Side-chain changes in a nanobody designed against a Bacteroidota/Chlorobiota endonuclease

The target is an endonuclease from the Bacteroidota/Chlorobiota group, or possibly one domain of it: MAEKHYVYVLKSEVDGRLYKGMTQNLELRLSQHNGGKVKSTKGYMPWVLVYHEIFETRQEARLREKYLKSGAGREFLKDILAA

The starting nanobody, numbered sequentially along its chain, is: QVQLQESGGGLVQAGGSLRLSCAASGSLFRDSEMGWYRQAPGKLRELVAAISSSGSTGYADSVKGRFTISRDNAKNTVYLQMNSLKAEDTAVYYCNAVSKEGPGGMQYWGQGTQVTVSS

The predicted pose of the binder on its target:
Amino acid sequence: MAEKHYVYVLKSEVDGRLYKGMTQNLELRLSQHNGGKVKSTKGYMPWVLVYHEIFETRQEARLREKYLKSGAGREFLKDILAA
Amino acid sequence: QVQLQESGGGLVQAGGSLRLSCAASGSLFRDSEMGWYRQAPGKLRELVAAISSSGSTGYADSVKGRFTISRDNAKNTVYLQMNSLKAEDTAVYYCNAVSKEGPGGMQYWGQGTQVTVSS
């Protein structure tokens, strides 16, 4: 049974940094970040969801997440979020 | 709406070269990320190369140094130059566009073009 796999981008309201991750439940994951339950992001709460993409498979989502963490992916996000 | 049309696929000998083109129609090409994916029989579709609206590129490790993605915004066209082709490059190649529509990235896909690399 196909499940939705999200690649998402959060922006810190503290300093504007971006966090990129993947999840099957976007609302739950955002609440975990903003509830201080994620070690890597709790120091920069609160976080706002600024972008996401949906994939049919975990593998597709993982490959896209890797791309968005690359230099080219950073430039893509800079361009699309400025719009 | 973005509509994508691939061309340039075909049969090529190993070590050879092929250039794929993808013509985009619609109003969002200049602001979209463009990319090429491929799918071989029995495998999941994988990213091959992507190019941002500002021209920054990314490549799968398996094609680095052999493939080059480029875009011509005046012609609304993205290209994939494929050199030093190998049998494992045999796949259907799909053009992809990602544009921001609201809070999400909307993906658009072409119908695909077959690339077959023979020994």

All structures and binding effects described here are computed predictions, and none is an experimental measurement.

The first round changes the binder's Gln107, in CDR3, to Phe, and the predicted result is, in a word, worse. Neither version settles into a reliable pose on the target, so there are no contacts to explain the difference. The starting design remains the running best.

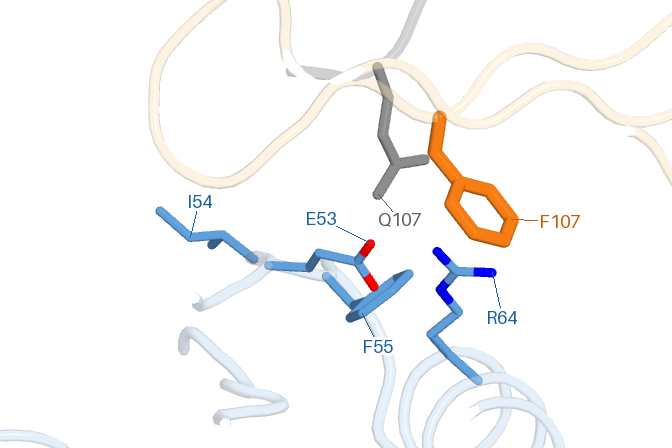
Gln107 to Phe near the target's Glu53, Phe55 and Arg64, with the old side chain gray, the new one orange and target residues blue. The close-ups each come from a single predicted structure, whose polar contacts are dashed; the text counts only contacts that most of the models share.

The second round changes Ser99 to Tyr, also in CDR3, and predicted binding is essentially unchanged. The tyrosine finds no consistent partner on the target, and the serine stays.

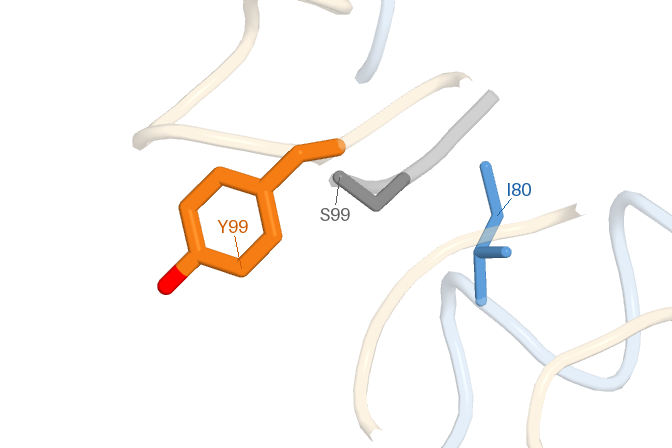
Ser99 to Tyr, with the target's Ile80.

In the third round, the CDR3 mutant Pro103 to Ile is expected to bind more tightly than the running best. Where no pose was dependable before, Ile103 now rests against Leu49, Val50 and His52 in a target strand and forms a backbone hydrogen bond with His52. Proline lacks an amide hydrogen and constrains the chain, so replacing it plausibly helps the loop pair with this strand. Ile103 is carried forward.

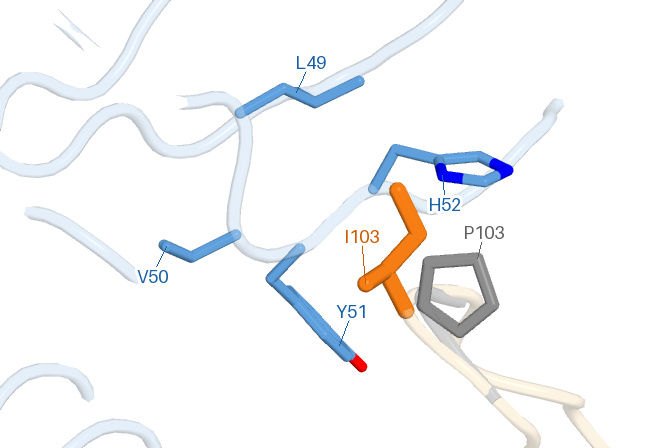
Pro103 to Ile, with the target's Leu49, Val50 and His52.

The fourth round changes Ala50 to Ile in CDR2, with a predicted effect best described as neutral. Both residues touch the target's Tyr67, while the binder's Val98 loses its contact with the target's Phe76. The added bulk brings no net benefit, and alanine is retained.

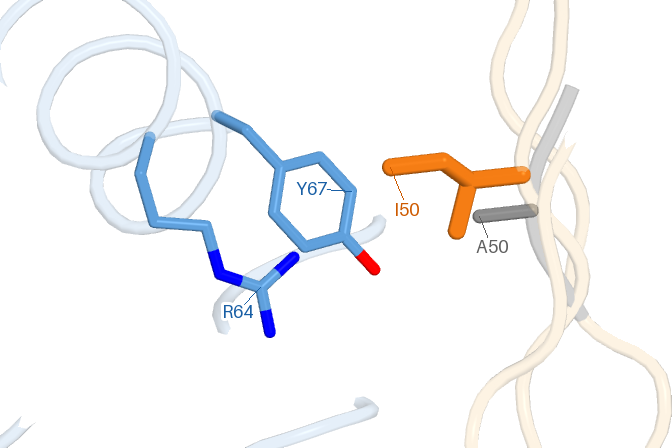
Ala50 to Ile, with the target's Arg64 and Tyr67.

The fifth round returns to Gln107 to Phe, now alongside Ile103, and modelled binding is greatly improved. Glutamine reaches only the target's Phe55, whereas the ring also lies against Glu53 and Arg64, whose side chains offer nonpolar stems beneath their charged tips. The contrast with the first round suggests that the ring helps only once the loop has a settled position. Phe107 joins the running best.

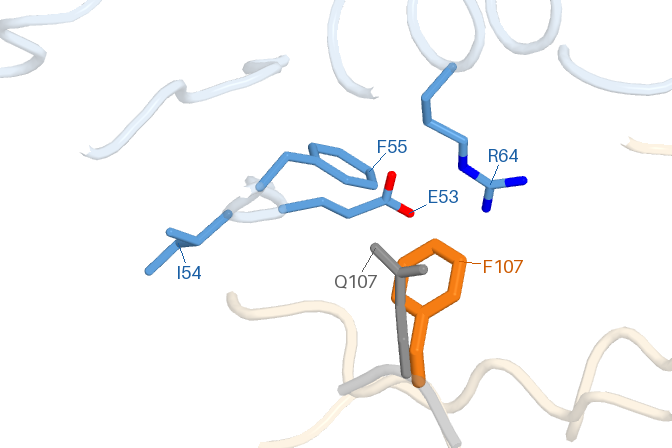
Gln107 to Phe, with the target's Glu53, Phe55 and Arg64.

In the sixth round, the CDR3 mutant Gly105 to Ser is predicted to bind far more weakly than the running best. Glycine makes a backbone hydrogen bond with the target's His52, but with serine the whole pose becomes uncertain. This pairing may need a backbone shape, or a closeness of approach, that a side chain hinders. Glycine stays.

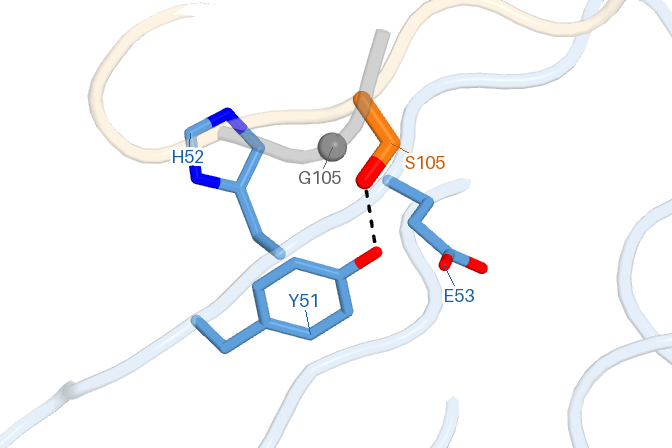
Gly105 to Ser, with the target's Tyr51, His52 and Glu53.

The seventh round changes Ser99 to Thr, and the computed verdict is neutral. Either residue merely grazes the target's Ile80, so the extra methyl group has little to act on and is not adopted.

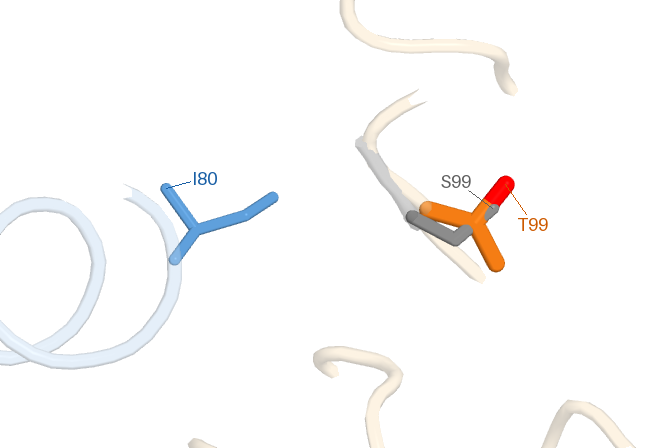
Ser99 to Thr, with the target's Ile80.

The eighth round combines Ser56 to Arg in CDR2 with Ser99 to Tyr and Ile103 to Val, and predicted binding is impaired. Arg56 adds a salt bridge to an existing contact with the target's Glu75, but also brings its positive charge near the target's Lys78. Tyr99 only brushes Ile80. The shorter Val103 keeps the backbone bond and the Val50 contact but no longer packs against Leu49 or His52. Repulsion or lost packing could be responsible, and all three changes are dropped.

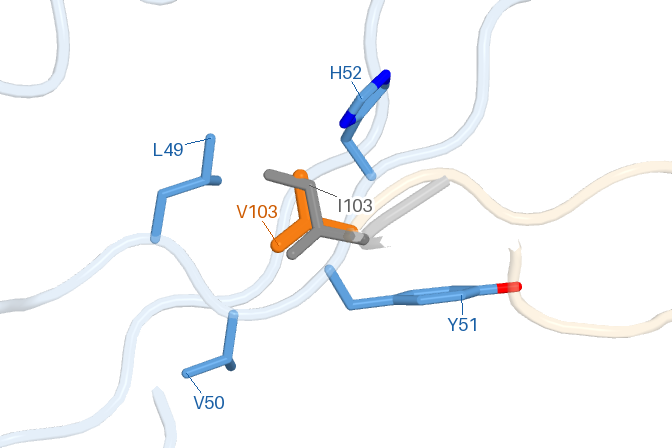
Ile103 to Val, with the target's Leu49, Val50 and His52.

In the ninth round, the Phe107 to Ile mutant is expected to bind much less tightly than the running best. Isoleucine still meets the target's Phe55 but misses Glu53 and Arg64, and in CDR2 the binder's Ser54 loses its backbone hydrogen bond to the target's Asp79. Hydrophobicity alone appears insufficient here, and Phe107 stays.

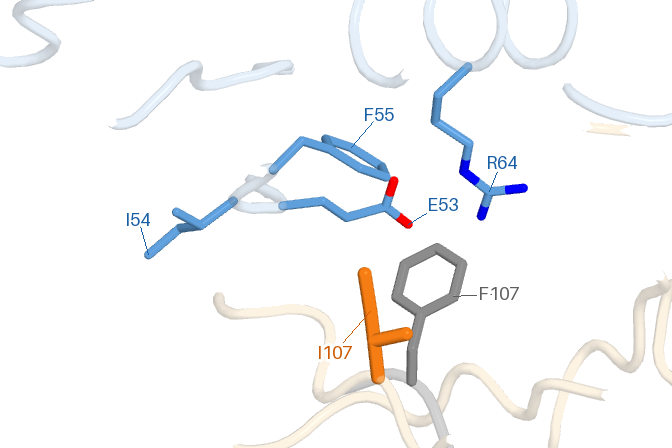
Phe107 to Ile, with the target's Glu53, Phe55 and Arg64.

The tenth round changes Gly104 to Gln in CDR3, and the prediction, in short, is better. Glycine scarcely reaches the target's Tyr51 and His52, while glutamine lies against His52 and Ile54. The gain probably comes from covering more of the strand, for which this position, unlike its neighbor Gly105, seems to have room. Gln104 is carried forward.

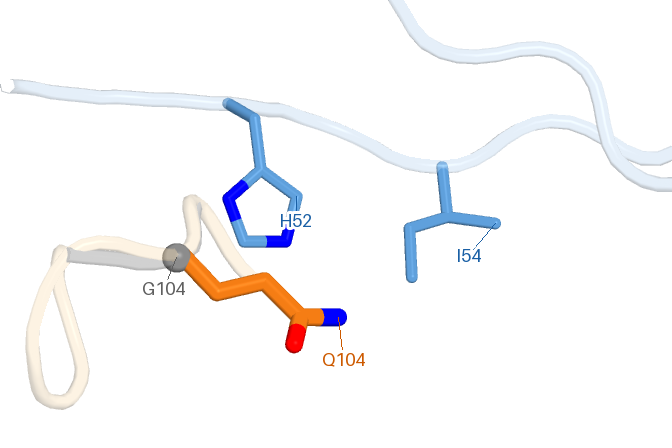
Gly104 to Gln, with the target's His52 and Ile54.

The eleventh round combines Ser54 to Arg in CDR2 with Lys100 to Val and Phe107 to Met in CDR3, and modelled binding is severely impaired. Arg54 trades serine's hydrogen bonds to the target's Asp79 for packing and a salt bridge. Val100 touches the target's Tyr51 and Ile80, as lysine does. Met107 retains only Phe55, echoing isoleucine, which makes it a plausible but unproven cause. None of these is kept.

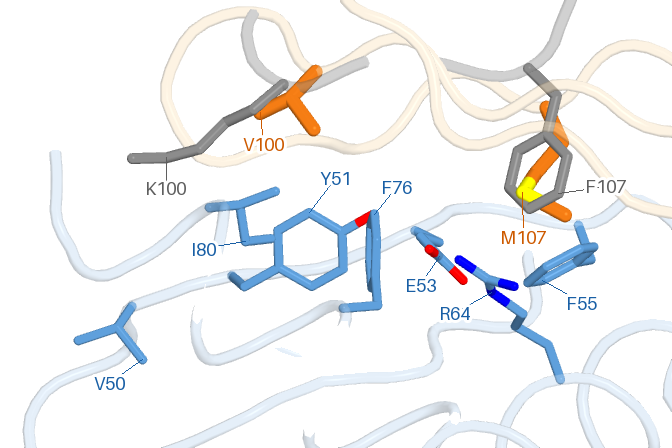
Lys100 to Val and Phe107 to Met, with the target's Tyr51, Glu53, Phe55, Arg64 and Ile80.

In the twelfth round, a mutant with Ser52 to Thr and Ser53 to Thr in CDR2, plus Gly105 to Gln, is predicted to bind far more weakly than the running best. The pose shifts. Gln105 packs against the target's Glu53 and Phe55, and its backbone pairs with Ile54 instead of His52. Thr52 gives up a hydrogen bond to Asp79 for contact with Phe76, and Thr53 loses its faint touch on Asp79.

Elsewhere, the binder's Phe107 and Trp109 pick up the target's Glu60 and Leu63, while its Leu44, Ser54 and Ser56 lose contacts with Gln59, Asp79 and Glu75, respectively. A side chain at 105 may push the loop out of register, although its effect is not isolated. The running best stands.

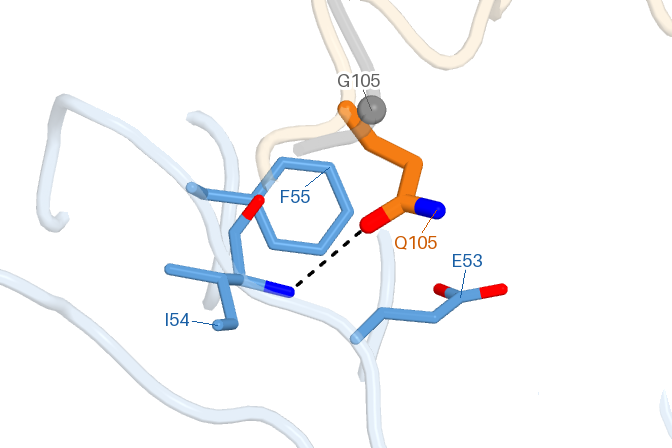
Gly105 to Gln, with the target's Glu53, Ile54 and Phe55 and the old binder laid onto the new pose.

The thirteenth round changes Ile103 to Leu, and the predicted effect can be summed up as neutral. Like valine, leucine keeps the Val50 contact and the backbone bond to the target's His52 but gives up packing on Leu49 and His52. That packing thus seems dispensable, which weakens it as an explanation for the eighth round. Ile103 is retained.

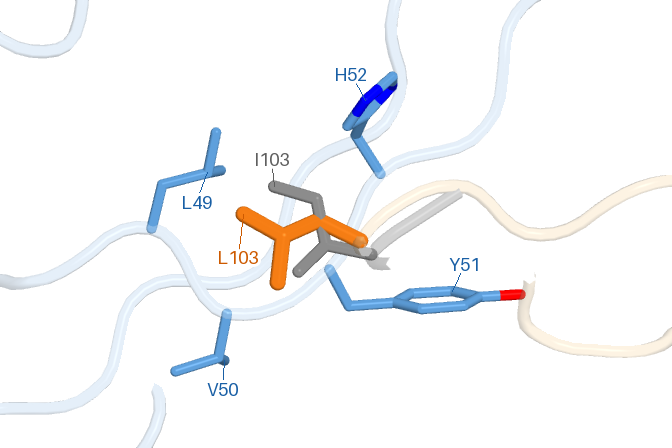
Ile103 to Leu, with the target's Leu49, Val50 and His52.

The fourteenth round changes Phe107 to Lys, and computed binding is about the same. Lysine loses the target's Glu53 and Arg64 but keeps Phe55 and adds a hydrogen bond to the backbone of Ile54. That bond, absent with glutamine, isoleucine and methionine, may compensate for the missing ring. Phe107 remains in the running best.

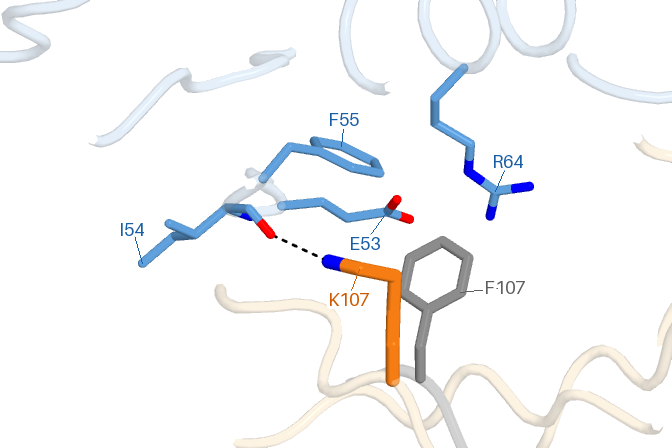
Phe107 to Lys, with the target's Glu53, Ile54, Phe55 and Arg64.

In the fifteenth round, a CDR2 mutant with Ser52 to Leu, Ser53 to Arg and Ser54 to Asn is expected to bind more tightly than the running best. Leu52 exchanges a hydrogen bond to the target's Asp79 for packing against the helical residues Glu75, Phe76 and Asp79. Where serine hardly reached Asp79, Arg53 forms a salt bridge and hydrogen bonds involving both backbones. Asn54 lacks serine's backbone bond but still hydrogen-bonds to Asp79 and now packs against it.

The binder's Glu33, in CDR1, also changes partners. It gives up a salt bridge to Arg64 and its contacts with Tyr67, bonds to the backbone of Ile80, and packs against Asp79 despite their like charges. Better coverage of this helix plausibly outweighs those costs. No single change can claim the credit, and all three are carried forward.

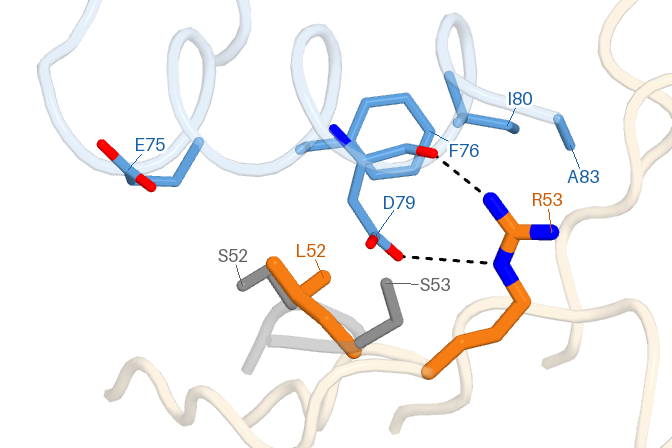
Ser52 to Leu and Ser53 to Arg, with the target's Glu75, Phe76, Asp79 and Ile80.

The sixteenth round combines Arg53 to Leu, Ser99 to Trp and Gly105 to Tyr, and the prediction is, put briefly, far worse. No reliable pose survives. Leucine cannot reproduce arginine's salt bridge to the target's Asp79, and large rings replace both a serine that grazed Ile80 and the glycine paired with His52. The sixth round suggests that losing this glycine could suffice, but the causes cannot be separated. The set is discarded.

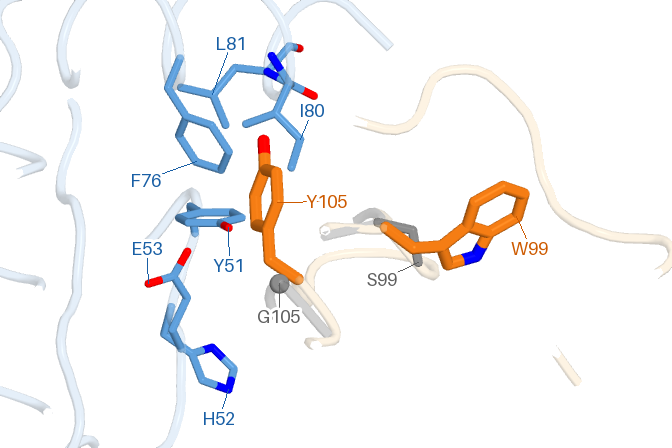
Gly105 to Tyr and Ser99 to Trp, with the target's Tyr51, His52, Phe76 and Ile80 and the variant laid onto the earlier design's pose.

The seventeenth round changes Leu52 to Glu, and predicted binding is greatly impaired. Glutamate holds no lasting contact where leucine covered the target's Glu75, Phe76 and Asp79, and the binder's Glu33 loses its contacts with Asp79 and Ile80. A negative charge is probably repelled by this acidic stretch of helix. Leu52 stays.

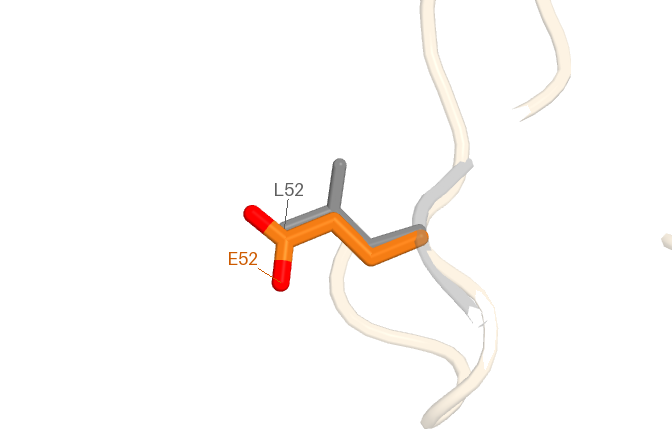
Leu52 to Glu, with the old binder laid onto the new pose and no target residue close enough to be drawn.

The best design overall comes from the fifteenth round and carries Leu52, Arg53, Asn54, Ile103, Gln104 and Phe107. It has a confidently modelled interface and is predicted to bind far better than the starting nanobody.

Its sequence is: QVQLQESGGGLVQAGGSLRLSCAASGSLFRDSEMGWYRQAPGKLRELVAAILRNGSTGYADSVKGRFTISRDNAKNTVYLQMNSLKAEDTAVYYCNAVSKEGIQGMFYWGQGTQVTVSS

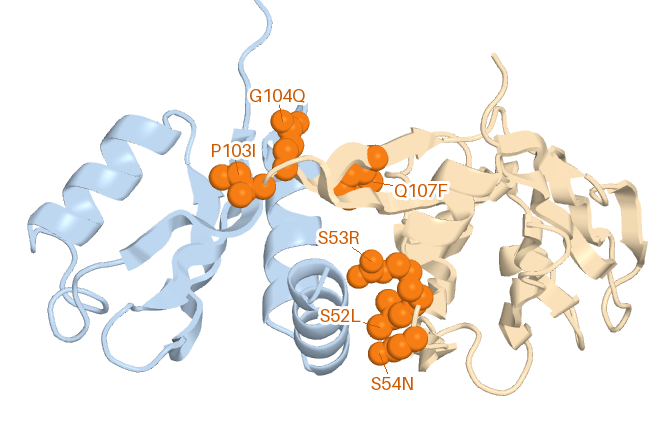
The final complex, with the target pale blue, the binder pale orange and side chains that differ from the start as orange spheres.

Along the target's strand from Leu49 to Phe55, the predictions favor a CDR3 that pairs its backbone with His52. This calls for isoleucine or leucine at binder position 103, glutamine over glycine at 104, and glycine at 105. Position 107 suits a phenylalanine spanning the target's Glu53, Phe55 and Arg64, or a lysine that bonds to the strand's backbone.

At the target's helix from Glu75 to Leu81, the predictions favor nonpolar packing at binder position 52 together with hydrogen-bond donors for Asp79, a positive arginine at 53 and a neutral asparagine at 54. The binder's Glu33, Val98 and Lys100 also rest on this helix, while framework residues Leu44 and Leu47 cover the target's Gln59, Leu63 and Tyr67. Added bulk at 50 or 99 brings no predicted gain. The choices to avoid are proline at 103, a side chain at 105, a residue at 107 that merely touches Phe55, and a negative charge at 52.